Biochemist: The target is a nucleotidyltransferase from Actinomycetes, possibly just one domain of it. The site mixes acidic and basic side chains with a few nonpolar ones, spread over helices and loops. How does a nanobody grip a surface where so many groups are already comfortable in water?

The target sequence: MRATIDGTVIAEAPENDLVKIEGNWYFPPAAVTDGALSQSPTAYTCPWKGAAQYFDVVTPSGTRKDGAWSYPDLKPSAVERVGRDFAGYVAFSPGVTVGD

The starting nanobody: QVQLVETGGGLVQAGGSLRLSCAASGNISSFSIMGWYRQAPGKQRELVAAITSRGRTEYADSVQGRFTISRDNAKNAVYLQMNSLTPEDTAVYFCNAVRISRTSSSGLQKYWGQGTQVTVSS

Co-folded model of the target and the binder:
């Protein structure tokens, strides 16, 4: 599984290492290309996952504001609901293509 | 192979405090979630408090502000401090631990203690 934007691969891992939640693929943080993400001050709190951390996606062709997010501080109920501890895993906005 | 043993239950007057302890026979750092559940006579077992391996807590609305869960990996133990107790807190309290396997199709392995009785008299 790869996350690609403007011909640049910004994350890659085997599908079994990913978690799919509400239609979004979440990549382990180690699978994200070094330097591809810059922290964003954009705030959002999911009712059941908790507070999100947003990121700008940085590529040679430019920066896509809020192109990615993670949940660094998952509620116990969120971990149990999903059956995986995906804290810090990264999901991508629709402008990023996720696929093989 | 994992055993959880609760201590600290007993009889207490309303408005009083108790501290429950849960000692694990295994390394608690391997559990993604630890928590306390309770069951009153004729009722279903309900969550009281839970804590993740990173320290994030959750509480039932009925105990929020009165109860505090904590986790001590060095002592291999989980605690529940219960303050401002009422007769409605009367129940058997169970320690719970959840291990998550990345490779298991079942996803979750749950372990339970035997329970400790808490009785709050009016």

Structural biologist: It has to repay the cost of displacing that water with close packing and well-placed polar partners. Every structure and outcome here comes from a prediction model, with nothing measured in a lab. Numbering runs sequentially along each chain, without an antibody scheme.

In the starting model, binder I33 in CDR1 and A50, T52 and E58 in CDR2 gather around target P76. Binder R54 and R56 form salt bridges with target D85 and D73. In CDR3, I100 lies against target G83 and R84, while R102 and K110 pair with target D17 and E80. We compare each mutant with the reference, meaning the best design so far.

Biochemist: Is Q109→Y, in CDR3, expected to keep, gain or lose binding?

Structural biologist: It is predicted to gain, and becomes the reference. Neither glutamine nor tyrosine makes steady contact with the target, so the contacts don't explain the result.

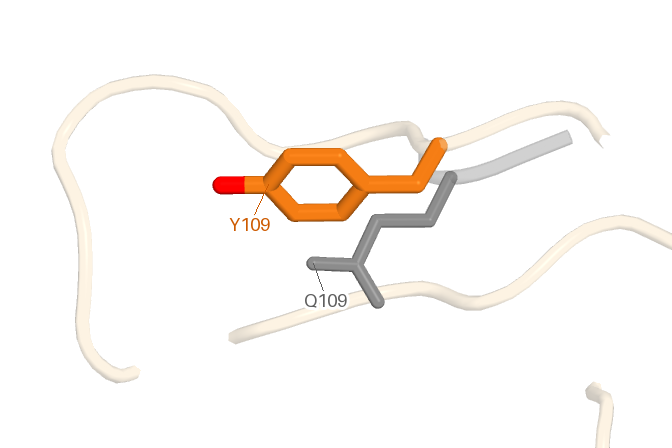
Binder Q109→Y, with the old side chain gray and the new one orange; target residues, blue in these close-ups, are too distant to appear here. Throughout, dashed lines are the polar contacts of just the one model drawn; the discussion ignores those that don't recur across predictions.

Biochemist: Is I100→L, also in CDR3, predicted to gain or lose affinity?

Structural biologist: Neither: predicted affinity holds, so the reference stays. Leucine keeps isoleucine's contacts with target G83 and R84 and adds V79 and D85. Touching more residues does not necessarily make a better fit.

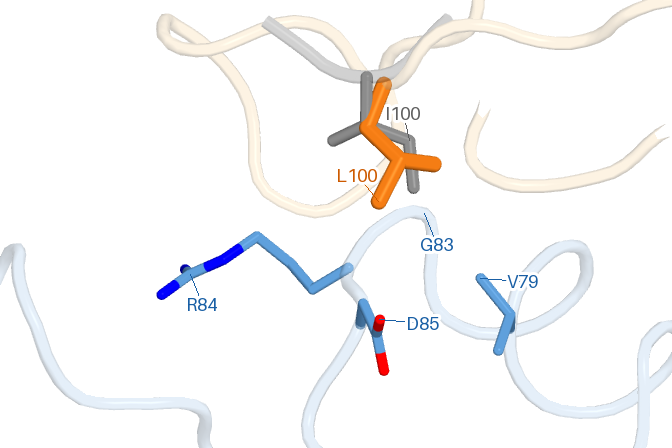
Binder I100→L beside target V79, G83, R84 and D85.

Biochemist: Does I100→V strengthen the modelled hold?

Structural biologist: Yes, it is predicted to, and we carry it forward. Valine still rests against target G83 and R84, and now meets D85. Leucine also reaches D85, so that contact alone is unlikely to be the reason. A shorter, beta-branched side chain may settle more easily against this target loop.

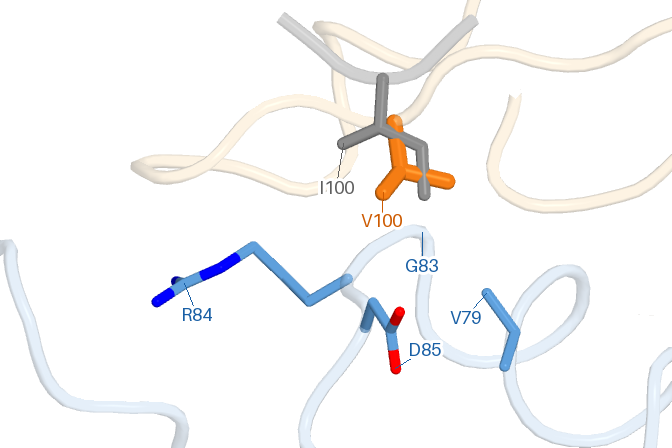
Binder I100→V beside target V79, G83, R84 and D85.

Biochemist: Imagine the reference with only E58→D, in CDR2. How would its predicted affinity compare?

Structural biologist: It is predicted to be far lower, so we keep E58. Glutamate lies along target K75 and P76 and hydrogen-bonds to both the backbone and side chain of S77. Aspartate retains only the P76 contact, and binder R56 also loses touch with target L74. The charge is unchanged, which suggests that a chain one carbon shorter cannot reach S77.

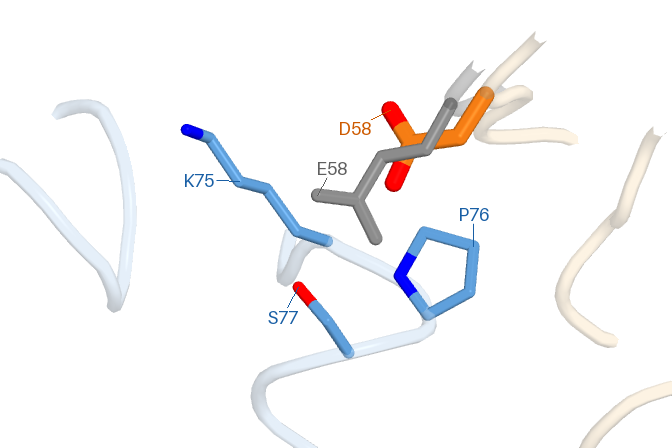
Binder E58→D with target K75, P76 and S77.

Biochemist: Does K110→A, in CDR3, improve computed binding over the reference?

Structural biologist: No, predicted binding declines, and lysine stays. It forms a salt bridge with target E80, whereas alanine has no lasting target contact. That charge pair appears to be worth having.

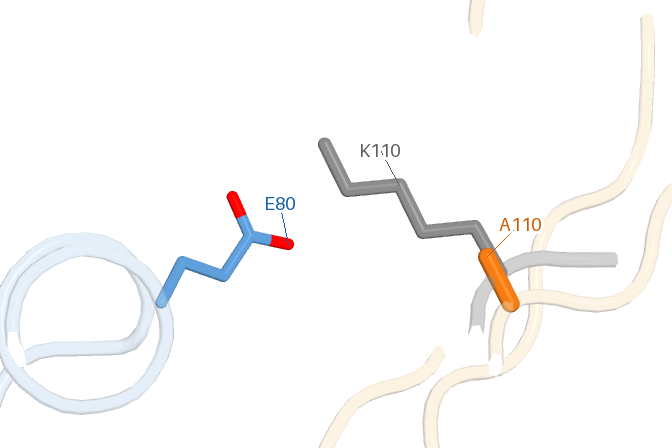
Binder K110→A with target E80.

Biochemist: Would S32→R, in CDR1, be expected to keep, gain or lose binding?

Structural biologist: It is predicted to lose binding, and is set aside. Serine only grazes target V79 and D85. Arginine packs against D85 and forms a salt bridge, but binder R54 loses its own bridge to D85, and binder V100 loses contact with target G83. The new arginine seems to compete for an acid that already has a partner.

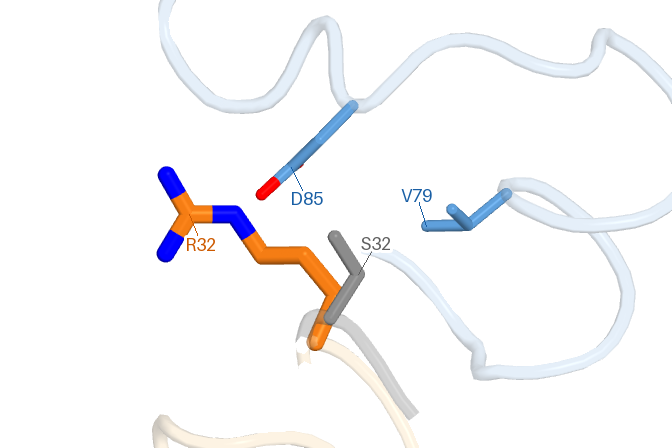
Binder S32→R near target V79 and D85.

Biochemist: What is the expected effect on affinity of I33→V in CDR1 together with V98→I in CDR3?

Structural biologist: A predicted gain, and both enter the reference. Binder I33 touches target P76, V79 and E80, and valine keeps the first two. Binder V98 has no steady contact, but isoleucine there reaches E80. One side chain shrinks as the other grows, perhaps sharing the space over this helix better. Neither mutation is tested alone, so neither gets the credit.

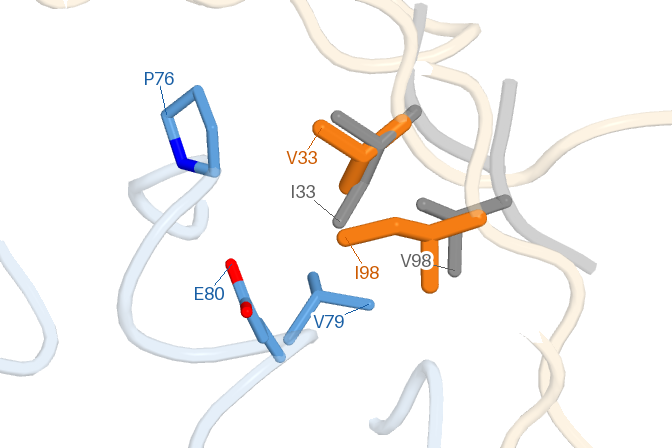
Binder I33→V and V98→I with target P76, V79 and E80.

Biochemist: Is L108→M, in CDR3, predicted to tighten the grip?

Structural biologist: No, modelled binding stays roughly where it is, and we retain leucine. In the reference it rests on target E80. The more flexible methionine touches both E80 and G83, while binder R102 gains a salt bridge and a hydrogen bond to target D85. These additions bring no evident benefit.

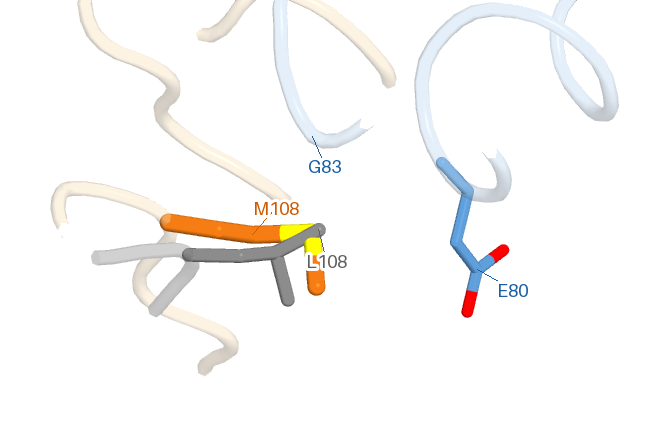
Binder L108→M beside target E80 and G83.

Biochemist: Suppose the only difference is E58→W. How does computed affinity compare?

Structural biologist: The prediction is far below the reference, which stands. The model cannot place this mutant with confidence, so there are no new contacts to describe. Tryptophan is bulky and lacks the carboxylate that bonds to target S77. Together with the aspartate result, this suggests that both length and hydrogen-bonding chemistry matter here.

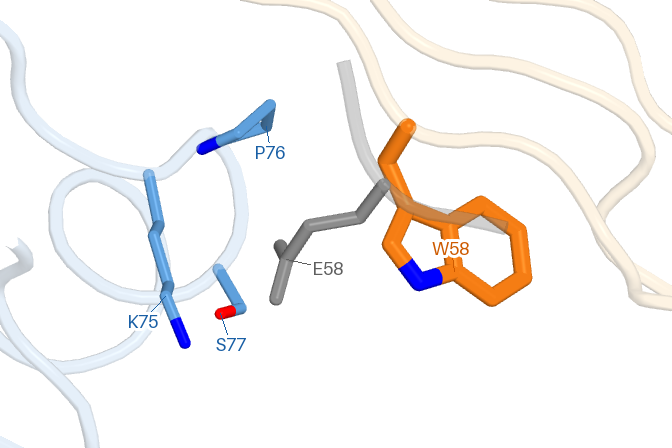
Binder E58→W with target K75, P76 and S77.

Biochemist: Does combining R56→T in CDR2 with T103→S in CDR3 improve modelled binding?

Structural biologist: No, predicted binding is on a par, and neither is adopted. Binder R56 lies along target D73, L74 and K75, with a salt bridge to D73 and a hydrogen bond to its backbone. Threonine keeps only the packing against D73. At binder position 103, threonine and serine both just brush target N16 and R84.

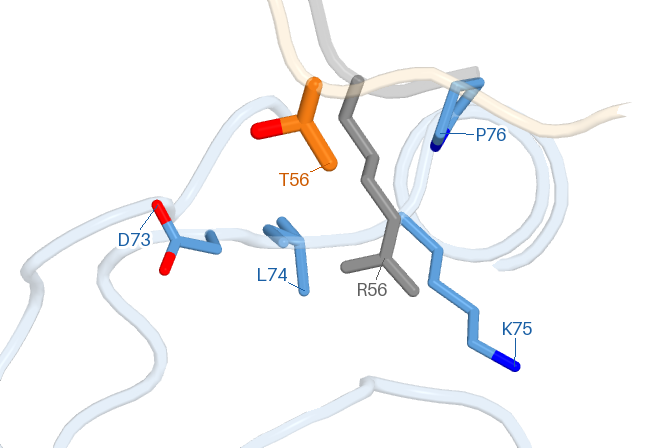
Binder R56→T, from the double mutant, with target D73, L74, K75 and P76.

Biochemist: And is R56→T alone expected to keep, gain or lose binding?

Structural biologist: It is expected to keep it, leaving the reference unchanged. Again only the packing against target D73 remains, so T103→S does not seem to be masking a loss. The salt bridge looks dispensable, perhaps because it is exposed to water, or because arginine also brings a positive charge near target K75.

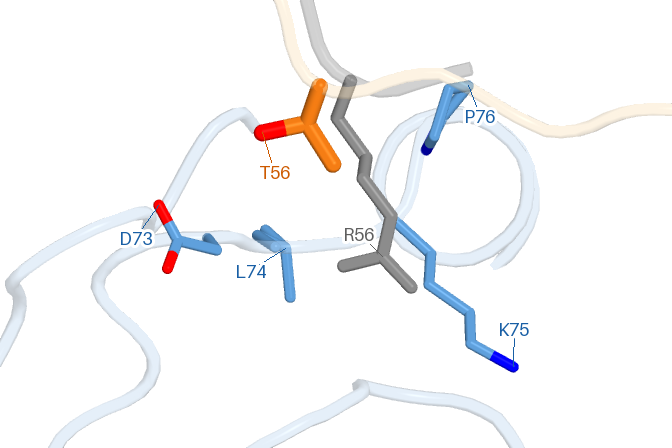
Binder R56→T alone with target D73, L74, K75 and P76.

Biochemist: Is R56→G predicted to gain or lose affinity?

Structural biologist: It is predicted to lose a great deal, so arginine remains. Glycine only skims target D73, L74 and P76. Binder E58 gains packing against target S77, but binder R54 loses its bridge to D85 and binder V100 loses a contact with V79. Since threonine is tolerated, I infer that this position needs a side chain to rest on D73 or to restrain CDR2, which glycine may leave too flexible.

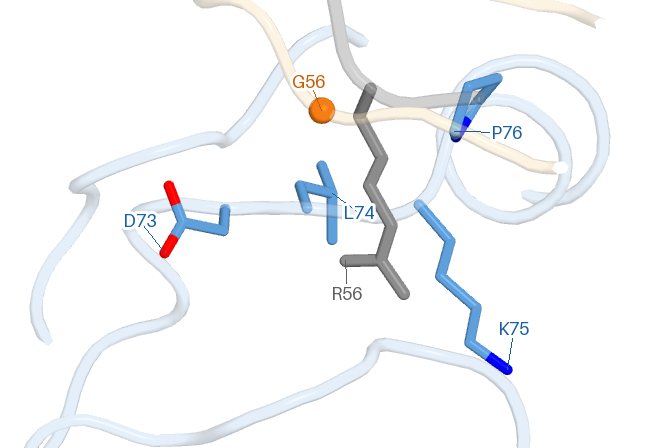
Binder R56→G with target D73, L74, K75 and P76.

Biochemist: Does S101→G, in CDR3, strengthen computed binding?

Structural biologist: Yes, in the prediction it does, and this mutant becomes the reference. Serine lightly touches target G83 and R84, and glycine only R84, so the contacts offer little explanation. Glycine may allow a backbone shape that suits the neighboring residues.

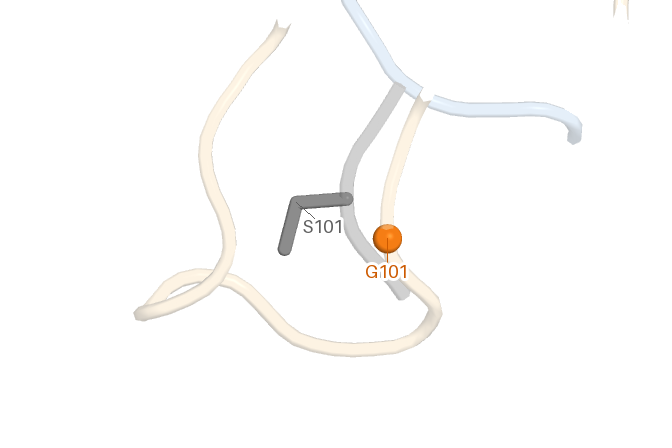
Binder S101→G, with no target residue near enough to be drawn.

Biochemist: Picture T57→I in CDR2 along with T103→E in CDR3. How would predicted affinity compare?

Structural biologist: It is expected to be lower, and neither is kept. Binder position 57 has only a glancing contact with target P76 either way. Binder T103 rests on target N16, and glutamate hydrogen-bonds to it instead, while binder S104 and S105 also gain hydrogen bonds there. However, the new carboxylate sits close to target D17. Repulsion could outweigh those bonds, though we cannot separate it from the effect of T57→I.

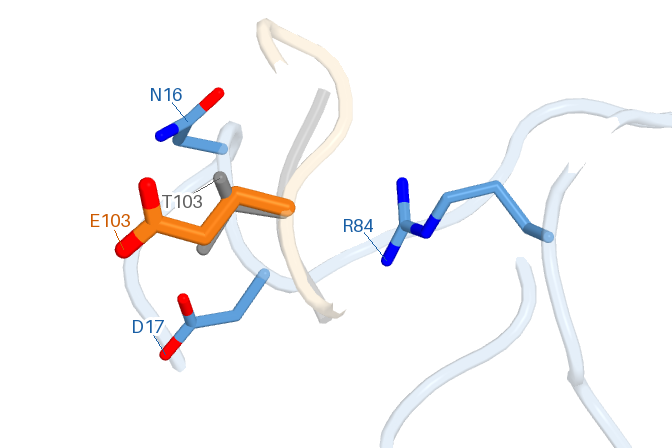
Binder T103→E, from the double mutant, with target N16, D17 and R84.

Biochemist: Does V33→M improve on the reference?

Structural biologist: No, computed binding declines sharply, and valine stays. Both side chains touch target P76 and V79, so the contacts alone don't account for it. Valine and the original isoleucine are compact and beta-branched, whereas the longer methionine may crowd the target helix.

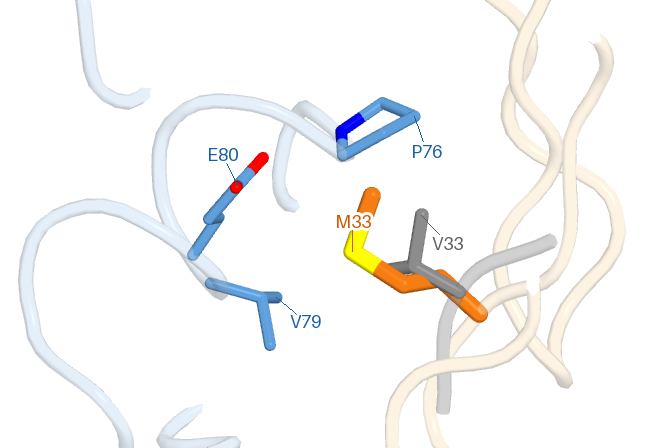
Binder V33→M with target P76, V79 and E80.

Biochemist: Is S32→N expected to keep, gain or lose binding?

Structural biologist: It is predicted to keep it, so the reference is unchanged. Serine's faint contacts with target V79 and D85 give way to a hydrogen bond with D85. A small neutral partner seems acceptable where arginine is disruptive, but offers no clear advantage.

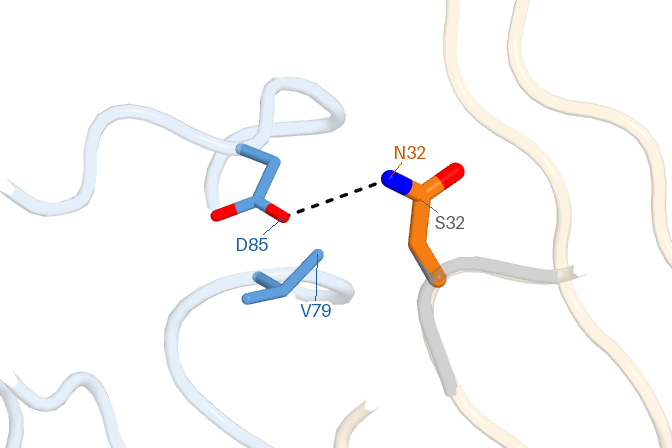
Binder S32→N near target V79 and D85.

Biochemist: Which design comes out best overall?

Structural biologist: The one carrying I33→V, V98→I, I100→V, S101→G and Q109→Y. It is predicted to bind far better than the starting nanobody, with a confidently modelled interface.

Its sequence: QVQLVETGGGLVQAGGSLRLSCAASGNISSFSVMGWYRQAPGKQRELVAAITSRGRTEYADSVQGRFTISRDNAKNAVYLQMNSLTPEDTAVYFCNAIRVGRTSSSGLYKYWGQGTQVTVSS

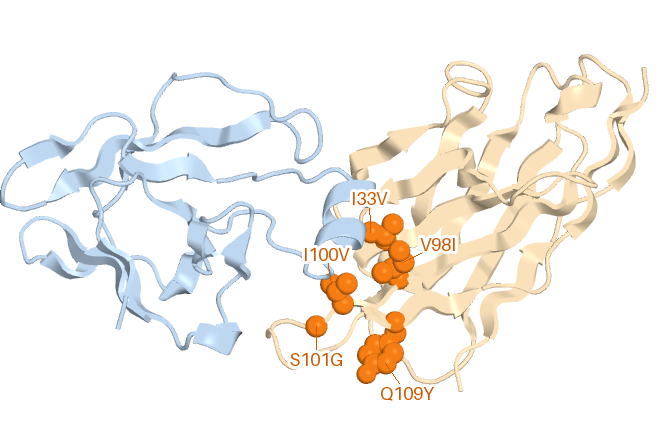
The whole final complex, with the target pale blue, the binder pale orange and the side chains that differ from the start as orange spheres.

Biochemist: So what does this target want from a binder?

Structural biologist: The predictions favor compact side chains around the helix bearing target P76, V79 and E80. Binder V33, A50 and T52 cover P76, I98 meets E80, and V100 spans V79 and the G83 to D85 loop. They favor glutamate at binder position 58 to reach target S77, and lysine at 110 to pair with E80. Binder R54 pairs with target D85, while position 56 accepts arginine or threonine against D73. Glycine at 101 and tyrosine at 109 help for reasons the contacts leave open.

They disfavor aspartate or tryptophan at binder position 58, methionine at 33, glycine at 56, alanine at 110, and an arginine at 32 competing for target D85. An acid near target D17 may also be costly. Across this site, the models favor a close fit and well-placed polar partners over simply adding contacts.